Changing a nanobody against a bacterial RelE/ParE toxin

The target is a RelE/ParE family toxin from a bacterial type II toxin-antitoxin system.

Target sequence: MTIALSPQARQDLRQLYQQIAQDDPEAADRVLARTVEVIGMLASGGVEGREVHLADGRQVRTWPVPPYRIYYRKTAEVFQVVRVYHQARRSIER

Starting nanobody, numbered sequentially along the chain: QVQLVESGGGLVQAGGSLRLSCAASGFDFEFFAIGWYRQAPGKEREFVAAIRNMRPSTYYADSVKGRFTISRDNAKNTVYLQMNSLKPEDTAVYYCAVLISPRGIYSEEFGYWGQGTQVTVSS

Modelled complex:
């Protein structure tokens, strides 16, 4: 199975890391490690996030990595992270 | 496609050196930690070394500290394992992997692995 980040998800994750690392680089590393861990868990297929609709109409799944959530889609061949978005800014869900 | 391709293995005399390479493609090298694991016949796969990419730091198993050095080349999307002062007990198939955790893998089901490269250290 291929693991991919959309261009926006890549930017989201980079921004998340930098925002935390400004004050606590070790905390940023832990959040990144936790995010990667959650991606691996969901890609393995043992559990699945709840289905949601994005504002643009796409149907994706979501899983919390507090204070953020990942939004992803999964096919037989590809696990794609679509967004990594702060929970307080849920405007991307319909 | 996610691919990890190991190279650089071979047969070497005890006390010798080898440099393993792990070429990565098909995923975002920037965010993922890369590690080396090894498996000798009849044994469980064990951690060897890991390197983080966003804020570089390195980790080593006690059995290889001071002898092995992990490094990365972002321009080539490649991680290296320099193995010096090799011993017969270093004989194993060496795998690189995208790590789920900097200290190891929660489960092999969560990580993506290369095909492995054989390292054989003769007395």
């Amino acid at each position: 199975m291929t693991i991919a980040l959309s261009p926006q998800a890549r930017q989201d994750l980079r921004q998340l890391y930098q925002q935390i690392a400004q004050d606590d680089p070790e905390a940023a590393d832990r959040v990144l490690a936790r995010t990667v861990e959650v991606i691996g868990m969901l890609a393995s297929g043992g559990v699945e996030g709840r289905e949601v609709h994005l504002a643009d109409g796409r149907q994706v799944r979501t899983w919390p990595v507090p204070p953020y959530r990942i939004y992803y889609r999964k096919t037989a061949e590809v696990f794609q992270v679509v967004r990594v978005y702060h929970q307080a800014r849920r405007s991307i869900e319909r | 496609q996610v691919q990890l391709v190991e190279s650089g293995g071979g047969l070497v005399q005890a006390g010798g050196s080898l440099r393993l390479s792990c070429a990565a493609s098909g995923f975002d090298f920037e965010f993922f930690a890369i590690g080396w694991y090894r498996q000798a016949p009849g044994k469980e796969r064990e951690f060897v070394a890991a390197i983080r990419n966003m804020r570089p730091s390195t980790y080593y198993a006690d059995s290889v500290k001071g002898r092995f050095t992990i490094s990365r080349d972002n321009a080539k999307n490649t991680v290296y394992l320099q193995m010096n002062s090799l011993k017969p007990e270093d004989t194993a198939v060496y795998y690189c992997a995208v790590l789920i955790s900097p200290r190891g893998i929660y489960s092999e089901e969560f990580g993506y692995w290369g095909q492995g490269t054989q390292v054989t250290v003769s007395s």

Every structure and outcome here is a computed prediction, with no experimental measurement behind it.

Q: How does F27R/E30D/F110R compare with the starting design in predicted affinity?

A: It falls short. In the starting nanobody, Phe27 grazes the target's Ile3, Glu30 forms a salt bridge with its Arg14, and Phe110 rests against its Met41. The variant cannot be placed reliably, so its contacts are unknown. Arginine may suit those hydrophobic neighbors poorly, and aspartate has less reach than glutamate. The starting design remains the current lead.

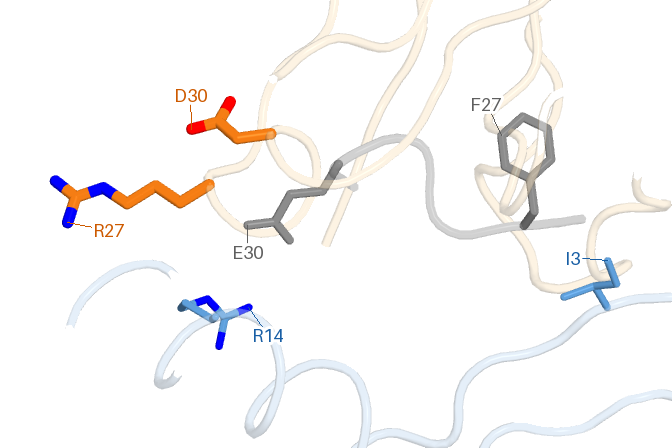
E30D and F27R near the target's Ile3 and Arg14, with old side chains gray, new ones orange and target residues blue. Each close-up shows one of several predicted models, with close polar atoms joined by dashes; the text follows the consensus of the predictions, so the two can differ.

Q: Does F31E/F32S bind better or worse than the current lead?

A: Worse; predicted binding drops. In the binder's CDR1, Phe31 nestles among the target's Leu5, Arg10, Leu13 and Arg14, while Phe32 covers its Val36. No dependable pose emerges for the variant. Glutamate might seem a good partner for the arginines, but it probably cannot replace a ring lying against leucines, and serine offers the valine little.

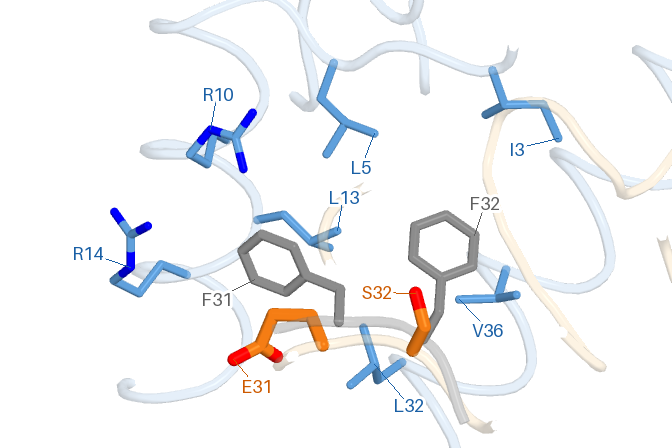
F31E/F32S laid onto the earlier pose, near the target's Leu5, Arg10, Leu13, Arg14 and Val36.

Q: How is binding affected by D28E/F31D/R55Y?

A: Negatively, the prediction says. The binder's Asp28 pairs with the target's Arg10, and Arg55 in CDR2 lies against the target's Pro25 while pairing with its Asp29. These changes lengthen the acid, remove the positive charge and swap the Phe31 ring for a carboxylate. With the variant's position uncertain, any of them could be responsible.

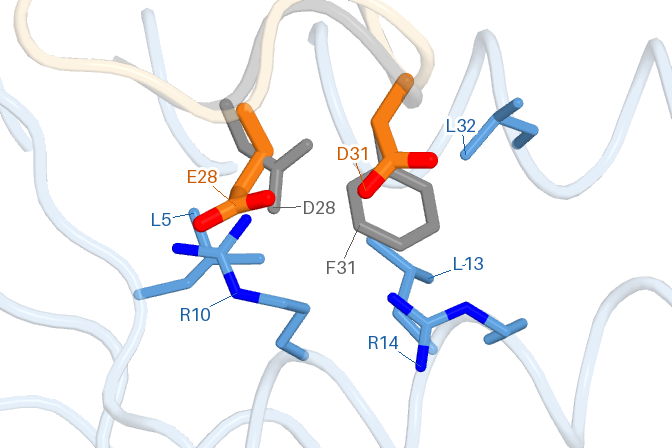
F31D and D28E laid onto the earlier pose, near the target's Leu5, Arg10, Leu13 and Arg14.

Q: True or false: F32N/R52F would outperform the current lead.

A: False, it is expected to underperform. The binder's Phe32, which covers the target's Val36, becomes small and polar, and its Arg52 loses the charge that pairs with the target's Asp29. Either could matter, and there is no trustworthy pose to separate them.

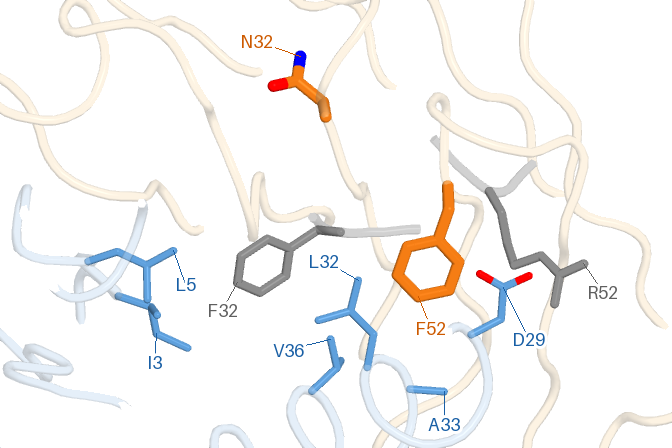
R52F and F32N near the target's Asp29, Leu32, Ala33 and Val36.

Q: Where does F32T/R55Y stand against the current lead?

A: It is predicted to fall short, without a settled binding position. Threonine offers less hydrophobic surface for the target's Val36 than phenylalanine does. Tyrosine could in principle lie against the target's Pro25, but it cannot replace the binder's salt bridge from Arg55 to the target's Asp29.

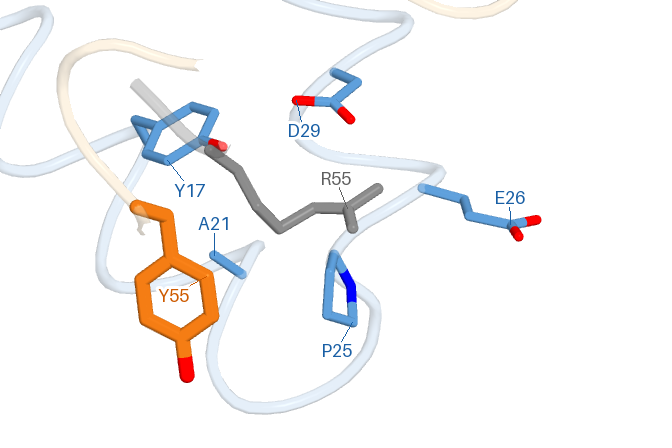
R55Y near the target's Tyr17, Pro25, Glu26 and Asp29.

Q: Is N53Q/E109A a better or worse binder than the current lead?

A: Better; modelled binding improves. In CDR2, Asn53 has no steady contact, whereas Gln53, one methylene longer, reaches the target's Leu32. The binder's position 109 makes no steady contact before or after, and its Ser101 now settles against the target's Glu37. Glutamine's reach is a plausible explanation, though removing the charge at 109 may contribute. This variant becomes the current lead.

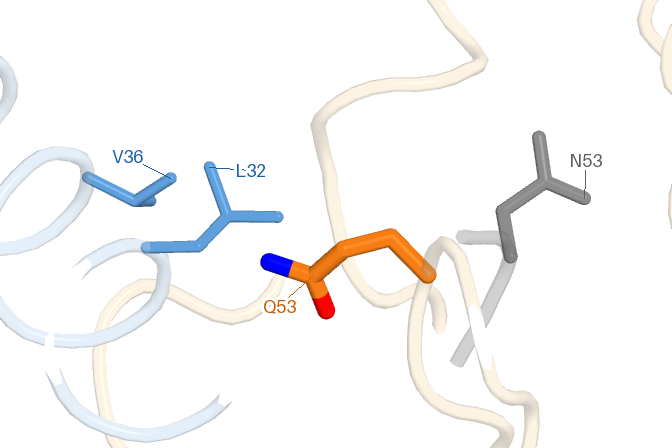
N53Q near the target's Leu32 and Val36.

Q: What does Q53N/P102L do to binding?

A: It weakens it, by prediction. Returning to asparagine loses the contact with the target's Leu32. In CDR3, Pro102 grazes the target's Glu37, and Leu102 only brushes its Ala33.

Other contacts shift too. The binder's Asp28 trades a hydrogen bond to the target's Leu5 backbone for a backbone-to-backbone one with Ile3, and its Ser101 leaves the target's Glu37. The binder's Met54 and Phe110 pick up the target's Arg14 and Ile39, respectively, but apparently do not compensate. The current lead stays.

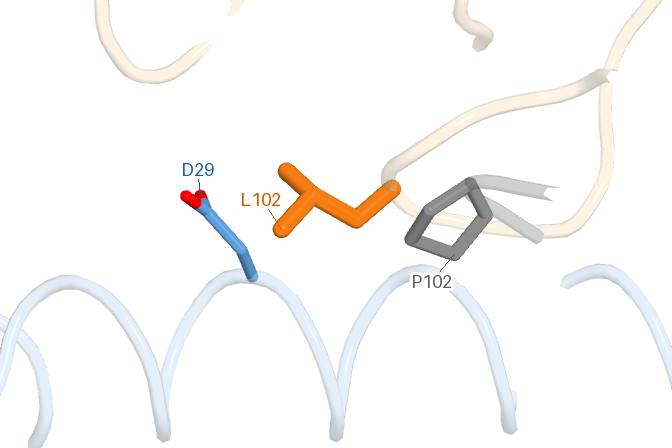
P102L near the target's Asp29, with the old binder laid onto the new pose.

Q: True or false: D28E/F31M would beat the current lead.

A: False, it is predicted to do far worse. In the lead, Asp28 lies against the target's Leu5 and Arg10, hydrogen-bonding to the backbone of the first and forming a salt bridge with the second. Glutamate keeps the charge but may be too long for that arrangement. Methionine keeps the binder's position 31 hydrophobic but lacks a flat ring. The variant has no reliable pose in which to check either idea.

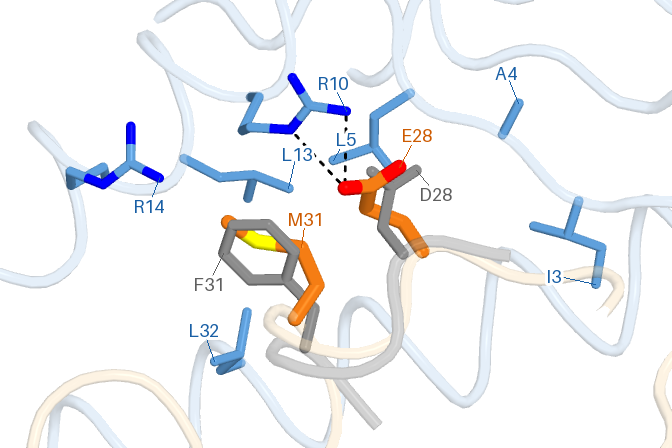
F31M and D28E near the target's Leu5, Arg10, Leu13 and Arg14.

Q: How does G26M/F32Y measure up to the current lead?

A: Its computed binding falls far short, and its placement is uncertain. The binder's Gly26 skims the target's Thr2 and Ile3, where a methionine may not fit. Tyrosine keeps the ring that covers the target's Val36 but adds a hydroxyl, which could be awkward in a hydrophobic spot.

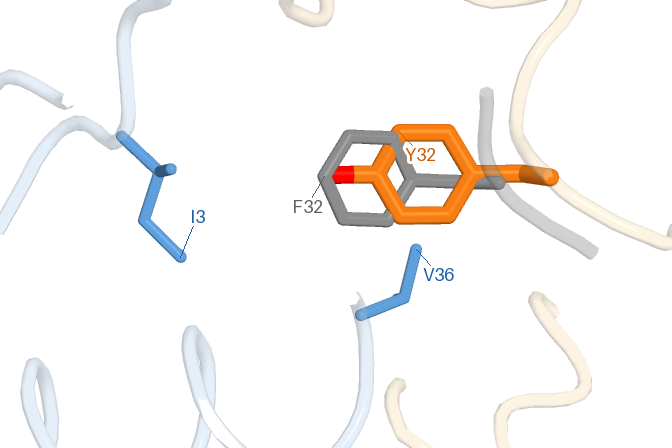
F32Y near the target's Ile3 and Val36.

Q: Would R52S/Q53N bind better or worse than the current lead?

A: Much worse, according to the prediction. Both CDR2 side chains get shorter, presumably giving up the salt bridge from Arg52 to the target's Asp29 and the contact from Gln53 to the target's Leu32. No convincing pose emerges, and the loss cannot be assigned to either alone.

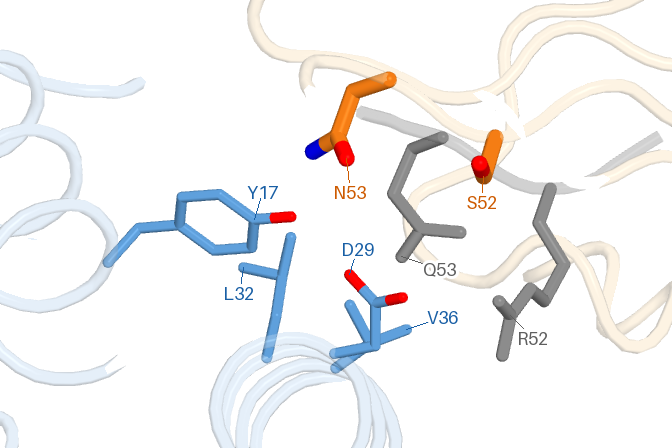
R52S/Q53N near the target's Tyr17, Asp29, Leu32 and Val36.

Q: How does binding respond to E30D/Q53N?

A: Very negatively, as modelled. Each change preserves the functional group and removes one methylene. The binder's Glu30 reaches the target's Arg14 and its Gln53 reaches the target's Leu32, so length may matter at one or both sites. That remains an inference, since the variant cannot be placed with confidence.

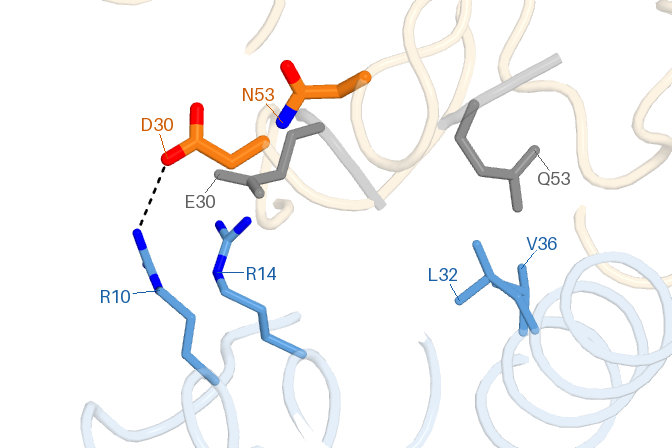
E30D/Q53N near the target's Arg10, Arg14, Leu32 and Val36.

Q: True or false: F27R/F31L would improve on the current lead.

A: False, it is expected to underperform badly, with no clear pose. Arginine brings a charge to a binder position that grazes the target's Ile3. Leucine is hydrophobic, but may not span the surface from the target's Leu5 to Arg14 as the binder's Phe31 does.

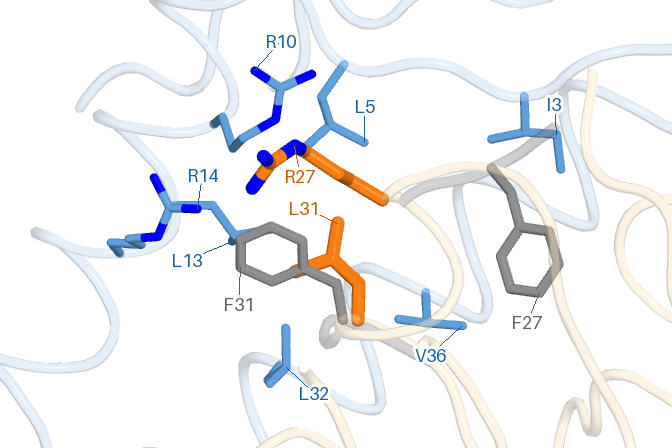
F27R/F31L laid onto the earlier pose, near the target's Ile3, Leu5, Arg10, Leu13 and Arg14.

Q: How does R52T/R55K compare with the current lead?

A: It falls far short in the prediction. Both of these binder arginines form salt bridges with the target's Asp29, and Arg55 also lies against its Pro25. Lysine keeps a positive charge but lacks arginine's broad, flat hydrogen-bonding group. Without a dependable pose, it is unclear whether one change or the combination does the damage.

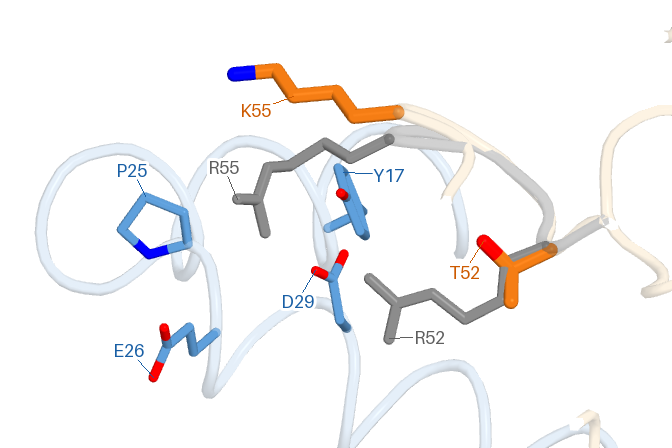
R52T/R55K laid onto the earlier pose, near the target's Tyr17, Pro25, Glu26 and Asp29.

Q: Does R55H/A109Y make for better or worse binding than the current lead?

A: Worse; predicted binding drops sharply, and the pose is left unresolved. Histidine is shorter than arginine and mostly neutral, so it is probably a poor partner for the target's Asp29. The binder's Ala109 has no steady target contact, though a bulky tyrosine there could disturb CDR3.

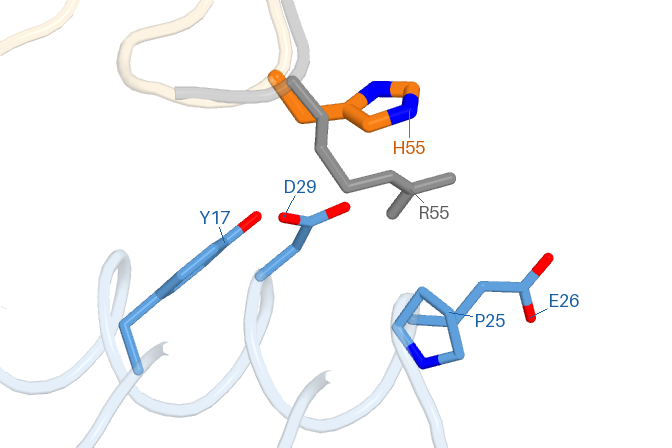
R55H laid onto the earlier pose, near the target's Tyr17, Pro25, Glu26 and Asp29.

Q: How is binding affected by F31E/Q53M/I100T?

A: The computed effect is strongly negative, with no reliable placement. The binder again loses its Phe31 ring, along with the glutamine that meets the target's Leu32. In CDR3, Ile100 only skims the target's Ala33, Val36, Glu37 and Gly40, and threonine is smaller still. This step cannot separate the three effects.

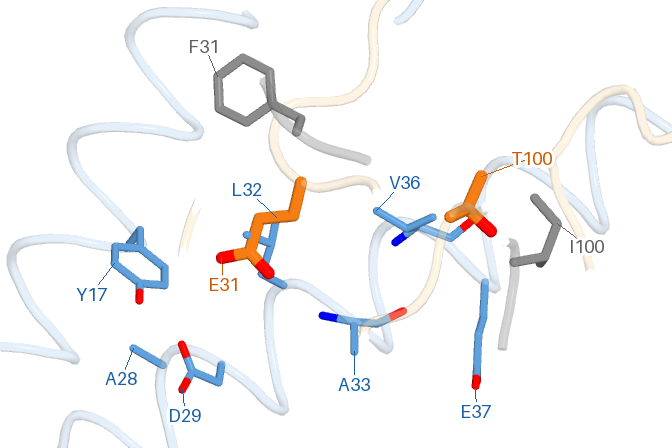
F31E and I100T laid onto the earlier pose, with the target's Leu32, Ala33, Val36 and Glu37.

Q: True or false: I100F/G111S would outperform the current lead.

A: True, it is predicted to outperform it. Where the binder's Ile100 makes glancing contacts, Phe100 sits firmly against the target's Ile3, Val36 and Gly40, and its backbone hydrogen-bonds to that of the target's Glu37. Glycine has no side chain, so Gly40 plausibly leaves room on the helix for a ring.

The binder's Tyr112 also gains contact with the target's Ile3, while its Ser101 leaves the target's Glu37. Position 111 has no steady contact either way, making Phe100 the likelier cause, although serine could influence the loop's shape. This variant becomes the current lead.

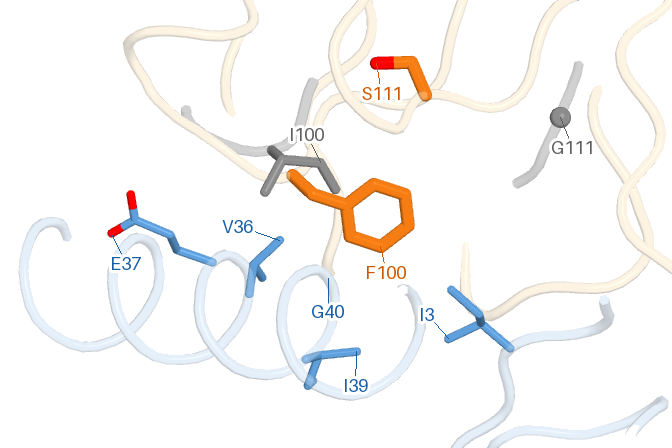
I100F/G111S near the target's Ile3, Val36, Glu37, Ile39 and Gly40.

Q: How does I34M/G104R fare against the current lead?

A: It matches it closely in predicted binding. Neither binder position touches the target steadily, before or after. The binder's Arg103 gains a salt bridge with the target's Glu37, but this brings no clear benefit, and the changes are not carried forward.

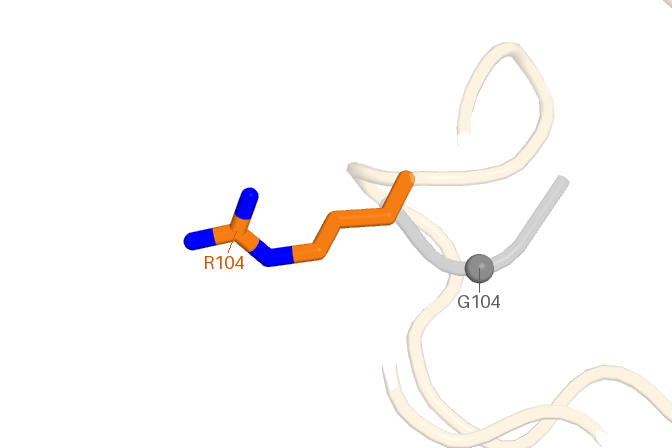
G104R, with no target residue close enough to be drawn.

Q: Does R52T/S57K/P102L bind better or worse than the current lead?

A: Better; predicted binding improves. In the lead, Arg52 now only brushes the target's Asp29 and Ala33, so threonine gives up little by making no steady contact. The binder's Lys57 just reaches the target's Asp29, which Ser57 does not. Leu102 grazes the target's Glu37 as Pro102 does, and the binder's Ser101 returns to that glutamate.

These modest shifts do not fully explain the gain. R52T and P102L each appear in an earlier losing step, so the surrounding sequence seems to matter. Here Gln53 and Arg55 are both intact, and Phe100 is present. This variant becomes the current lead.

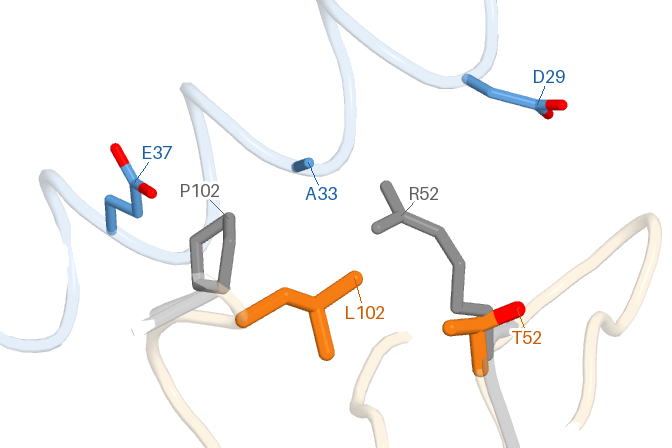
R52T and P102L near the target's Asp29, Ala33 and Glu37.

Q: What effect does L99I/Y106P have on binding?

A: Essentially none is predicted. The binder's position 99 grazes the target's Val36 as either leucine or isoleucine, and position 106 makes no steady contact. The binder's Lys57 gains a salt bridge with the target's Glu26 and its Tyr112 meets the target's Met1, while its Arg55 loses touch with the target's Tyr17. These shifts may cancel out, and the current lead stays.

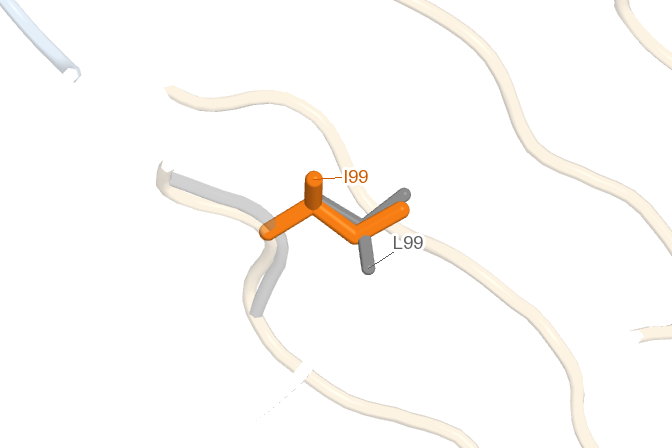
L99I, with no target residue close enough to be drawn.

The best design overall carries R52T/N53Q/S57K/I100F/P102L/E109A/G111S. It is predicted to bind far better than the starting nanobody, and its interface is modelled with confidence.

Final sequence: QVQLVESGGGLVQAGGSLRLSCAASGFDFEFFAIGWYRQAPGKEREFVAAITQMRPKTYYADSVKGRFTISRDNAKNTVYLQMNSLKPEDTAVYYCAVLFSLRGIYSEAFSYWGQGTQVTVSS

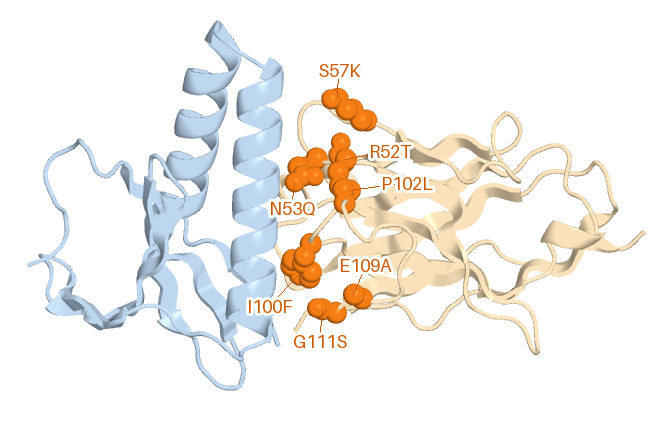
The whole final complex, with the target pale blue, the binder pale orange and side chains that differ from the start shown as orange spheres.

The predictions favor a binder that covers this target's hydrophobic patches with aromatic rings and meets the nearby charges with side chains of the right length. In CDR1, that means Phe31 against the target's Leu5, Arg10, Leu13 and Arg14, and Phe32 on its Val36. The short acid Asp28 serves the target's Arg10 and Leu5 backbone, while the longer Glu30 reaches its Arg14.

In CDR2, they favor Gln53 on the target's Leu32 and hydrophobic Met54 against its Tyr17 and Leu32. Arg55 lies along the target's Tyr17 and Pro25, hydrogen-bonds to the Pro25 backbone and pairs with Asp29. In CDR3, they favor a large ring at 100 over the target's Ile3, Val36 and Gly40, supported by Tyr112 on Ile3 and a hydrogen bond from Ser101 to Glu37. The framework's Gln1 adds a backbone hydrogen bond to the target's Thr2.

The predictions argue against replacing the binder's Phe31, Phe32 or Arg55, lengthening Asp28, or shortening Glu30 or Gln53, even with similar residues. Every variant doing so fares worse in the modelling, although each carries other changes too. Positions 52 and 102 can tolerate substitution in a suitable background, and an extra salt bridge at the edge of the interface does not guarantee better predicted binding.